# Side-chain recognition between a minibinder and a DUF177 protein

The target is a DUF177 domain-containing protein from Bacillota.

Target sequence: MIPEIDVRGCIARKTLEGTLAFSYEADESLLDIPFVKFAGPVRAELTYRIFDDFTVEVKGTLAFRLEGSCSRCLEETSSDIVYEAEGYFARGEDDGETYGYTNGKVLLDDFLRDTLMFALPPRLLCKACEQWENE

Starting binder sequence: MSELSNEEIIRIIEEIAERLVREGFRRLEEHKRRIEGLPEEERERELFFDYVYAMMLENNYRLLKEAKRRRSKEIYLHFLLKIFLVVAKIN

Structure prediction before any mutation:
Amino acid sequence: MIPEIDVRGCIARKTLEGTLAFSYEADESLLDIPFVKFAGPVRAELTYRIFDDFTVEVKGTLAFRLEGSCSRCLEETSSDIVYEAEGYFARGEDDGETYGYTNGKVLLDDFLRDTLMFALPPRLLCKACEQWENE
Amino acid sequence: MSELSNEEIIRIIEEIAERLVREGFRRLEEHKRRIEGLPEEERERELFFDYVYAMMLENNYRLLKEAKRRRSKEIYLHFLLKIFLVVAKIN
């Protein structure tokens, strides 16, 4: 379950920084590599900070595992990925640079989707094929 | 001062991506002809490569087109780069 950030509540409690740690199921349609799946949930470890103008900075990592057929040799393989995430939220509507939020609550869904898109590798390769590519 | 809006830049990226996808499929057709003479087992592996790469081209182009929801140049460039890398690996 993806938590939200209750900005209004944080301001009222004067707690302008915090952490979020959670797991969620990735959208399999994001996978561009055939014969590959997410092996288990995505693990998010995030920190957030609320600024005086009510901008919210979210930083941290997404960790996940891919399993499937090596894109080169067909052998079953896997990859563990840790990707650094960073995003900014501002009151109002999305503008392509920042994520919008209303009602004093930051919803992380679009940010996580975008971040996961950036985190996915171009191919899934077994160790041997990976070395051959890098020679 | 710029004559190119974000929407115009995104449209240009889509045009480049479309051309790269066409080049990728052109390379796959050429590769398919080159492997016709290979032994059955080797040809099957090469056909698997072709299928994977064709799907990666299609999937990354679809994801690029779906990125319109976000209107982010960075996301568009990300998928353009992924398409380019796929094409570059097709021999």
């Amino acid at each position: 379950m993806i938590p939200e950030i209750d900005v209004r509540g944080c301001i009222a409690r004067k707690t302008l920084e915090g952490t979020l740690a959670f797991s969620y199921e990735a959208d399999e349609s994001l996978l561009d590599i055939p014969f590959v799946k997410f092996a288990g949930p995505v693990r998010a470890e995030l920190t957030y900070r609320i600024f005086d103008d009510f901008t919210v900075e979210v930083k941290g990592t997404l960790a996940f595992r891919l399993e499937g057929s090596c894109s080169r040799c067909l052998e079953e393989t896997s990859s563990d990925i840790v990707y650094e995430a960073e995003g900014y939220f501002a009151r109002g509507e999305d503008d392509g640079e920042t994520y919008g939020y209303t009602n004093g609550k930051v919803l992380l869904d679009d940010f996580l989707r975008d971040t996961l898109m950036f985190a996915l590798p171009p191919r899934l390769l077994c160790k041997a094929c990976e070395q051959w590519e890098n020679e | 001062m710029s004559e190119l809006s974000n929407e115009e830049i995104i449209r240009i990226i889509e045009e480049i991506a479309e051309r790269l996808v066409r080049e990728g499929f052109r390379r796959l057709e050429e590769h398919k002809r080159r492997i016709e003479g290979l032994p059955e087992e080797e040809r099957e592996r090469e056909l698997f490569f072709d299928y994977v790469y064709a799907m990666m081209l299609e999937n990354n182009y679809r994801l690029l087109k779906e990125a319109k929801r976000r209107r982010s140049k960075e996301i568009y460039l990300h998928f353009l780069l992924k398409i380019f890398l796929v094409v570059a690996k097709i021999n």

Every structure and outcome described here is a computed prediction, and none comes from measurement.

## 1. R69Q

R69Q is predicted to leave binding essentially unchanged. Position 69 lies in a binder loop, where neither arginine nor glutamine makes a lasting contact with the target, so the positive charge appears dispensable. The starting design remains the baseline.

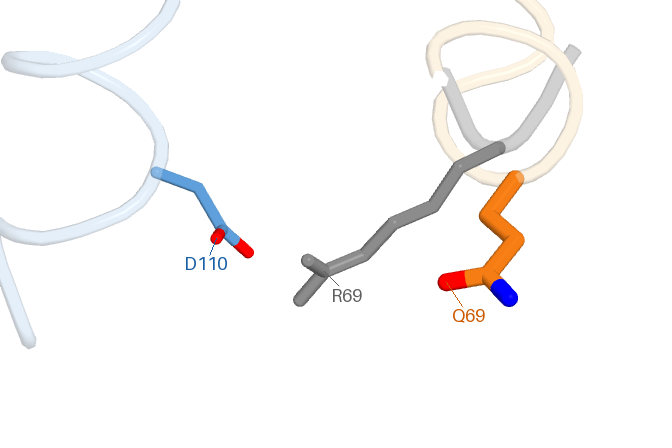
R69Q near target Asp110, with the old side chain in gray, the new one in orange and the target residue in blue. These views use one predicted model apiece and draw its polar contacts as dashes; the description keeps to bonds found in a majority of the models.

## 2. L85R

L85R, in binder helix 3, is predicted to strengthen binding. Neither side chain engages the target steadily. Elsewhere, binder Phe49 gains a contact with target Leu74, while binder Val52 and Leu63 lose theirs with target Phe35 and Asp32, respectively. These changes do not clearly explain the gain. The mutation joins the baseline.

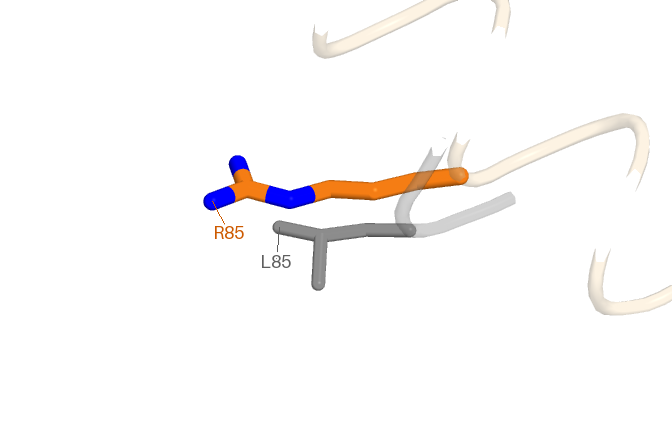
L85R, with no target residue near enough to be shown.

## 3. M56Q

With M56Q, in binder helix 2, predicted binding becomes much weaker. Met56 rests against Ile33 and Pro34 in a target loop, and glutamine trades these nonpolar contacts for a hydrogen bond to the backbone of target Pro122. Binder Asn59 also loses its hydrogen bond to the backbone of target Asp32, although binder Arg70 gains a salt bridge to target Asp110. In this setting, the new polar interactions probably fail to repay the lost packing and the cost of stripping water from an amide. The baseline keeps Met56.

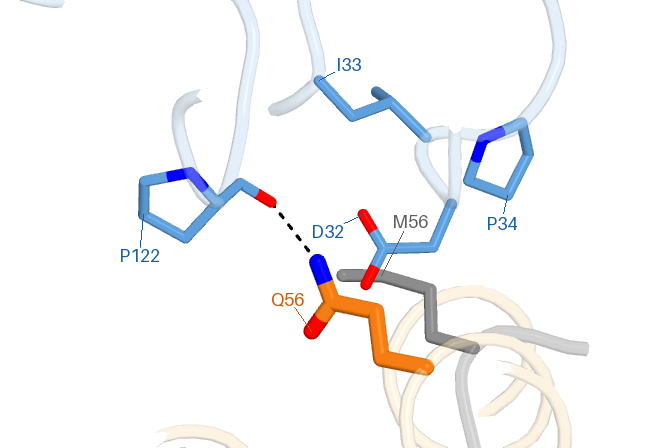
M56Q beside target Asp32, Ile33, Pro34 and Pro122.

## 4. Y51K+E58R

The helix 2 pair Y51K+E58R is predicted to weaken binding. Binder Tyr51 lies against target Phe35, an aromatic pairing that lysine does not replace, whereas position 58 has no stable partner before or after. The lost ring contact is a plausible cause, but the two mutations are not tested apart, and both also make the helix more positive. Neither is kept.

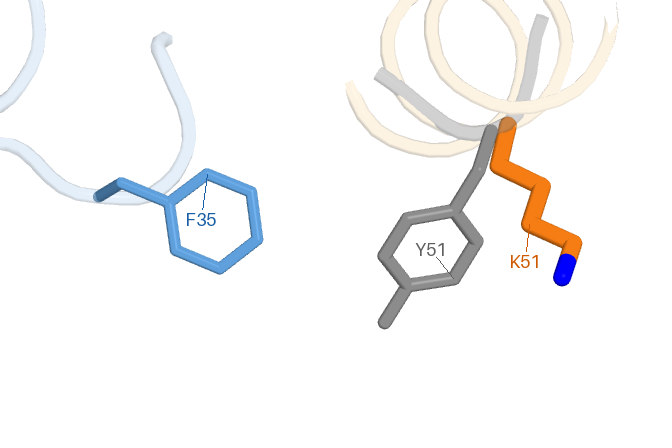
Y51K next to target Phe35.

## 5. K82I

A large loss of binding is predicted for K82I. Lys82, on binder helix 3, forms a salt bridge with target Asp32. With isoleucine, the binder can no longer be placed reliably on the target, so its new contacts are unknown. A branched hydrocarbon offers nothing to a carboxylate, which suggests that the lysine's charge and reach help anchor the complex. Lys82 stays.

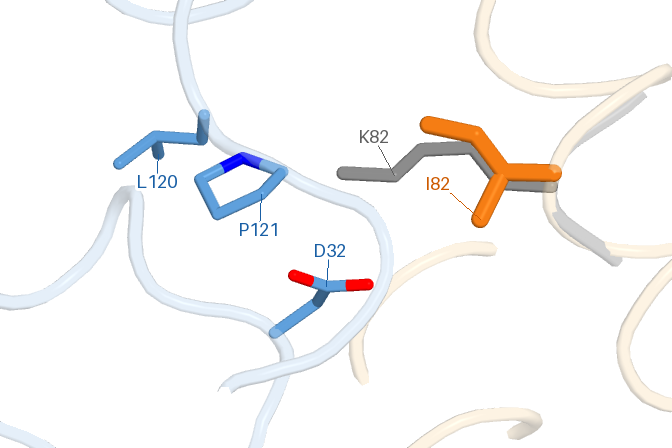
K82I, with the variant overlaid on the baseline pose, near target Asp32, Leu120 and Pro121.

## 6. M56L+K89P

M56L+K89P is predicted to weaken binding and is set aside. Binder Leu56 preserves the methionine's contacts with target Ile33 and Pro34. Binder Pro89 removes a positive charge from beside target Arg123 and meets target Trp132. These exchanges look harmless, but proline can distort helix 3, and the salt bridge from binder Glu66 to target Arg113 disappears amid other rearrangements. Either mutation could be responsible.

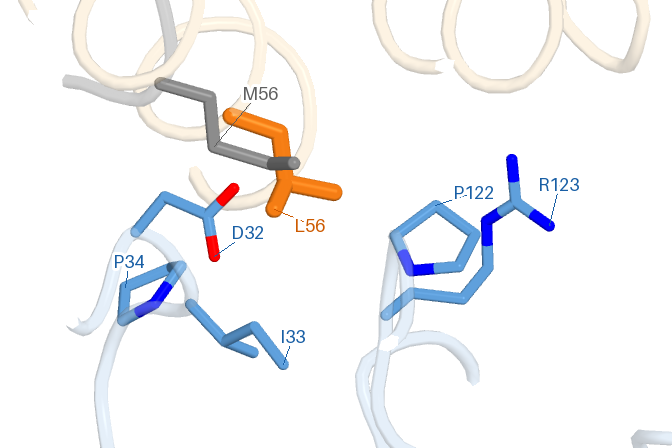
M56L among target Asp32, Ile33, Pro34, Pro122 and Arg123.

## 7. M56Q+E66G

M56Q+E66G is predicted to strengthen binding greatly. Binder Gln56 gives up the methionine's contacts with target Ile33 and Pro34 and hydrogen bonds to the backbones of both Asp32 and Pro122, bridging two target loops. Glycine at position 66, also in helix 2, removes the salt bridge to target Arg113. The binder shifts its pose: its Arg45 reaches target Leu74, its Glu46 pairs with target Arg72, and its Phe48 leaves target Leu74 for Pro34.

M56Q alone is strongly unfavorable on the same baseline, so adding E66G reverses the result. Losing the salt bridge, or loosening the helix, may let the binder settle where the glutamine amide has both partners. E66G is not tested alone, so how much the gain depends on Gln56 remains open. Both mutations join L85R in the baseline.

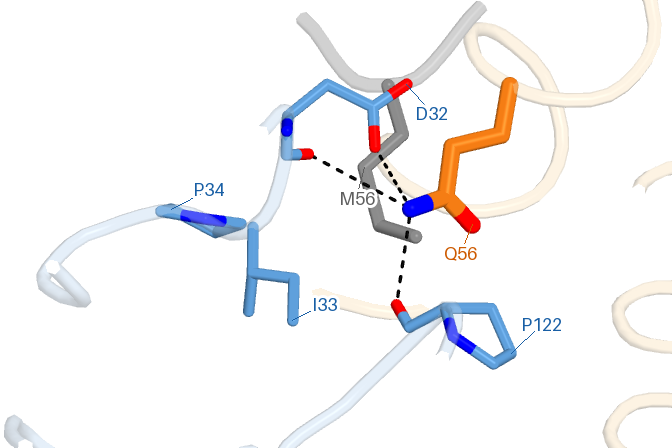
M56Q in the double variant, with target Asp32, Ile33, Pro34 and Pro122.

## 8. Y53G

Predicted binding falls sharply with Y53G. Tyr53, on binder helix 2, lies against target Arg123, and glycine has no side chain to take its place. The pose shifts again, undoing the newly acquired contacts of binder Arg45, Glu46 and Phe48. An aromatic face suits arginine's flat, charged end and may help hold this orientation, while glycine may also destabilize the helix. The baseline is unchanged.

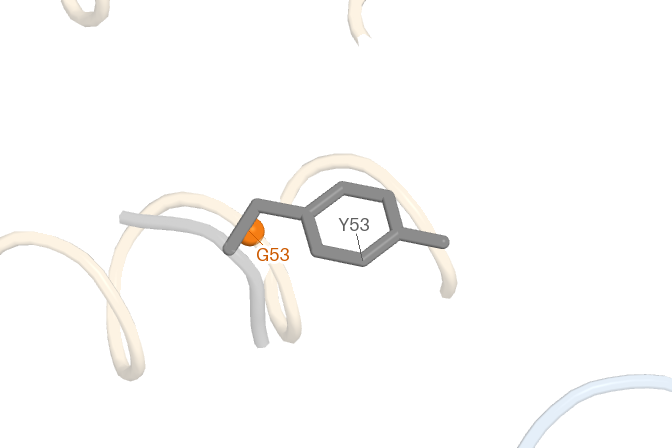
Y53G, with the baseline binder overlaid on the new pose and no target residue close enough to be shown.

## 9. E46S+R69D

E46S+R69D makes no appreciable difference to predicted binding. Binder Glu46 loses its salt bridge to target Arg72, and binder Arg69 loses those to target Asp94 and Asp114, along with an unfavorable approach to target Arg113. Neither replacement finds a steady partner. Such ion pairs may be worth little when water competes for them, and relief of the repulsion could offset part of the loss. The variant is not carried forward.

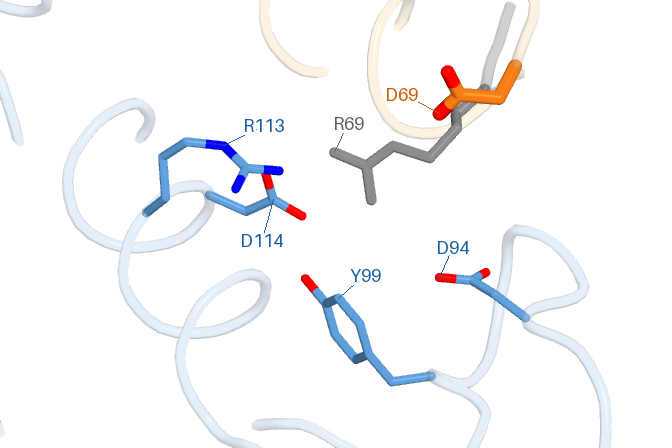
R69D near target Asp94, Tyr99, Arg113 and Asp114.

## 10. R71Y+E74N

R71Y+E74N, in binder helix 3, is predicted to weaken binding severely. In the baseline, binder Arg71 forms a salt bridge with target Asp94, hydrogen bonds to target Tyr99 and the Thr98 backbone, and lies along target Tyr99 and Asp114. Binder Glu74 only grazes target Phe118. The variant yields no dependable model of the complex. Loss of the arginine network seems the likelier cause, since tyrosine lacks its charge and array of hydrogen-bond donors, but neither mutation is isolated. Both are discarded.

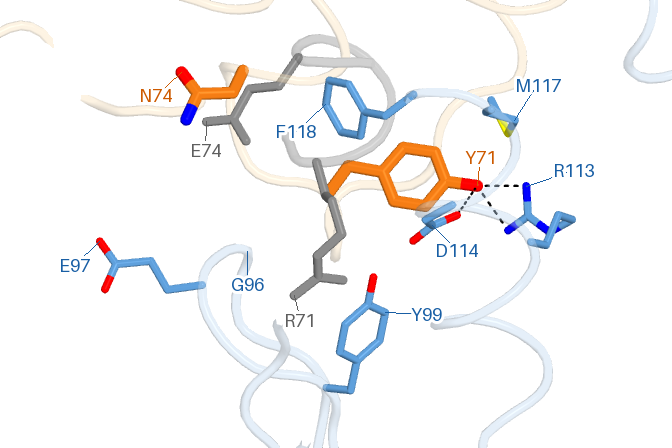
R71Y+E74N with target Gly96, Glu97, Tyr99, Arg113, Asp114, Met117 and Phe118.

## 11. K89R

Binding is predicted to hold steady with K89R. Like lysine, arginine at this helix 3 position touches target Glu133 and hydrogen bonds to target Asn134, though it also brings its charge near target Arg123. The two long, basic side chains appear to do much the same job, and the baseline retains Lys89.

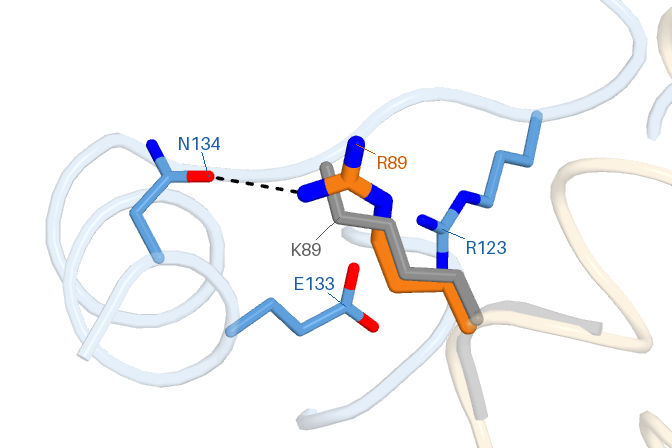
K89R beside target Arg123, Glu133 and Asn134.

## 12. E46F

E46F is predicted to be roughly neutral for binding. The salt bridge from binder Glu46 to target Arg72 gives way to a phenyl ring resting on the same arginine, and binder Phe49 gains a contact with target Pro34. One interaction may substitute for another, although the earlier tolerance of serine suggests that position 46 simply contributes little. The mutation is not adopted.

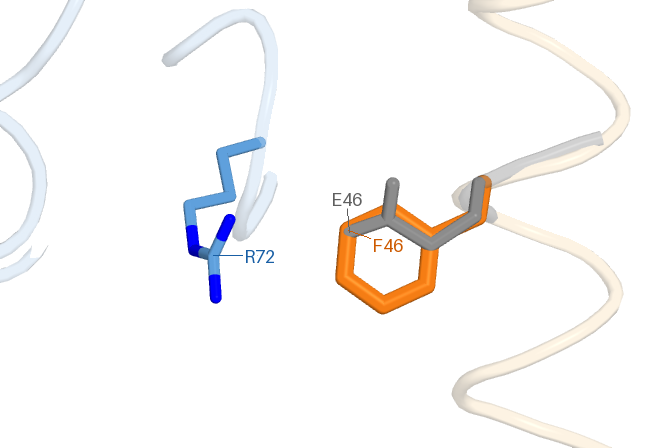
E46F next to target Arg72.

## 13. Y53Q+R70E

Weaker binding is predicted for Y53Q+R70E. Binder Gln53 does not maintain the tyrosine's contact with target Arg123, and reversing the charge at binder position 70 breaks a salt bridge to target Glu97. Binder Arg71 also loses its hydrogen bond to target Tyr99, while binder Val86 gains a contact with target Pro122. Each mutation removes an interaction, so the loss cannot be assigned to just one. The baseline stands.

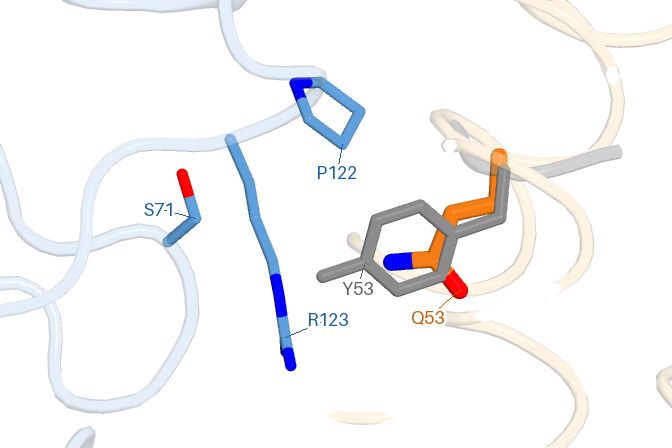
Y53Q near target Ser71, Pro122 and Arg123.

## 14. E46D

E46D leaves predicted binding about where it is. Aspartate keeps the negative charge on a shorter side chain and no longer holds target Arg72. Together with the serine and phenylalanine variants, this indicates that the salt bridge from binder position 46 is dispensable. With nothing gained, Glu46 remains.

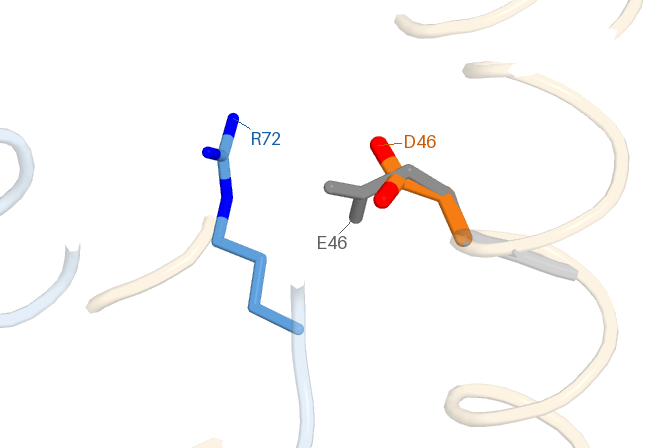
E46D next to target Arg72.

## 15. F79L+I90K

The helix 3 mutations F79L+I90K are predicted to weaken binding. Binder Phe79 covers target Pro121 and Pro122, whereas leucine meets target Met117 instead. Binder Ile90 only brushes target Arg123 and Glu133, and lysine makes no lasting contact there. Binder Tyr53 also parts from target Arg123, and binder Gln56 loses its bond to the target Pro122 backbone. Aromatic rings fit well against proline, making F79L a reasonable suspect, though I90K may contribute. Neither is retained.

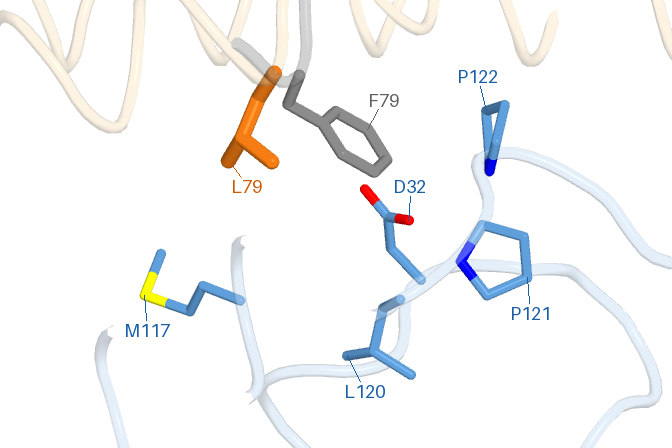
F79L among target Asp32, Met117, Leu120, Pro121 and Pro122.

## 16. R45K

No real change in binding is predicted for R45K. Lysine at this helix 2 position keeps the contact with target Leu74 but drops the hydrogen bond to the backbone of target Arg72. That bond appears to add little, and the aliphatic stem common to both side chains seems to serve equally well against the leucine. The baseline keeps Arg45.

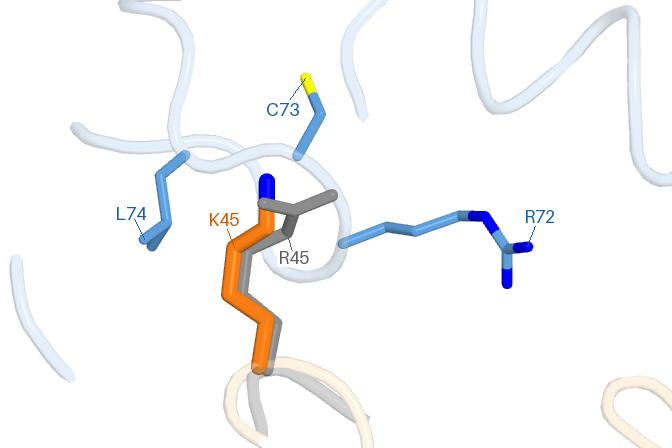
R45K beside target Arg72, Cys73 and Leu74.

## 17. F49H

F49H is predicted to weaken binding greatly. Phe49, on binder helix 2, sits against target Ser71 and Leu74. Histidine leaves Leu74, leans on target Arg72 and hydrogen bonds to the backbones of Ser71 and Arg72. Meanwhile, binder Arg45 loses its hold on this target loop, and binder Phe48 separates from target Pro34. The smaller, polar ring appears to disrupt a nonpolar cluster worth more than the added hydrogen bonds. Phe49 is kept.

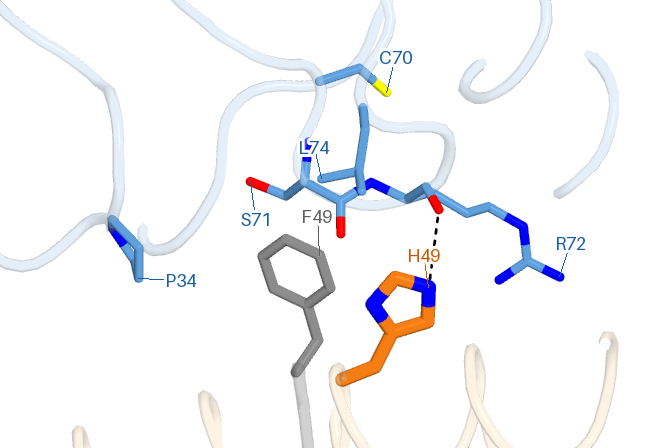
F49H with target Pro34, Cys70, Ser71, Arg72 and Leu74.

## 18. Y53I

With Y53I, binding is predicted to weaken. Isoleucine fails to keep the contact with target Arg123. Binder Gln56 and Arg71 also lose their hydrogen bonds to the target's Asp32 backbone and Tyr99, respectively. Glycine, glutamine and isoleucine all forfeit the Arg123 contact, which suggests that binder position 53 needs the reach and flat face of a ring, beyond mere hydrophobicity. Tyr53 stays.

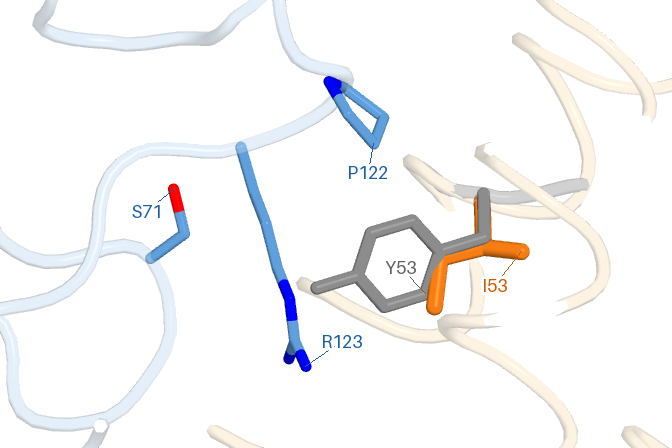
Y53I near target Ser71, Pro122 and Arg123.

## What the predictions favor

The best design is variant 7, which carries M56Q+E66G+L85R relative to the start. It is predicted to bind far more strongly than the starting design, and its interface is modelled with confidence.

Final binder sequence: MSELSNEEIIRIIEEIAERLVREGFRRLEEHKRRIEGLPEEERERELFFDYVYAMQLENNYRLLKGAKRRRSKEIYLHFLLKIFRVVAKIN

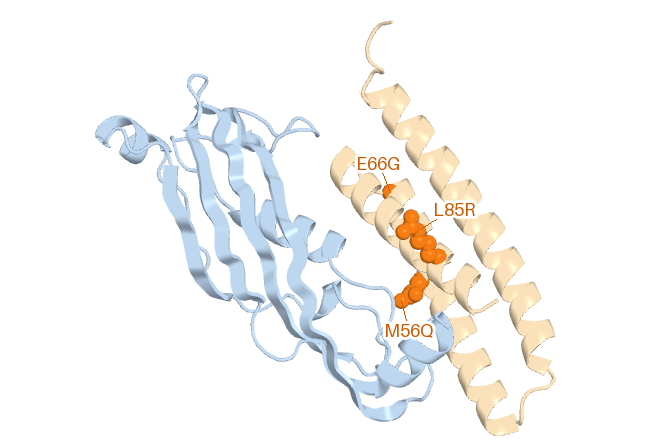
The whole final complex, with the target in pale blue, the binder in pale orange and the side chains that differ from the start as orange spheres.

On binder helix 2, the predictions favor aromatic rings against the target's loops: Phe49 against target Ser71 and Leu74, and Tyr53 against target Arg123. Binder Phe48 and Val52 cover target Pro34, though neither is tested by mutation. Binder Gln56 links the backbones of target Asp32 and Pro122, but is favored only in the company of Gly66.

On helix 3, they favor long, basic side chains at positions 71 and 82. Binder Arg71 engages the target site formed by Asp94, Thr98, Tyr99 and Asp114. Binder Lys82, paired with target Asp32 in the earlier pose, hydrogen bonds to the backbones of target Phe118 and Leu120 in the final one. Between them, binder Ile75 offers a nonpolar surface to target Met117 and Phe118, and binder Phe79 offers a ring to target Pro121 and Pro122. Support for Arg71 and Phe79 comes only from double variants, and binder Arg85 is favored without any steady contact.

Binder position 46 tolerates varied side chains, position 69 need not be basic, and positions 45 and 89 accept either lysine or arginine. The predictions argue against removing the ring at 53, making the ring at 49 polar, or putting a branched hydrocarbon at 82. Against this target, an added hydrogen bond is not expected to help if it unsettles the contacts around it.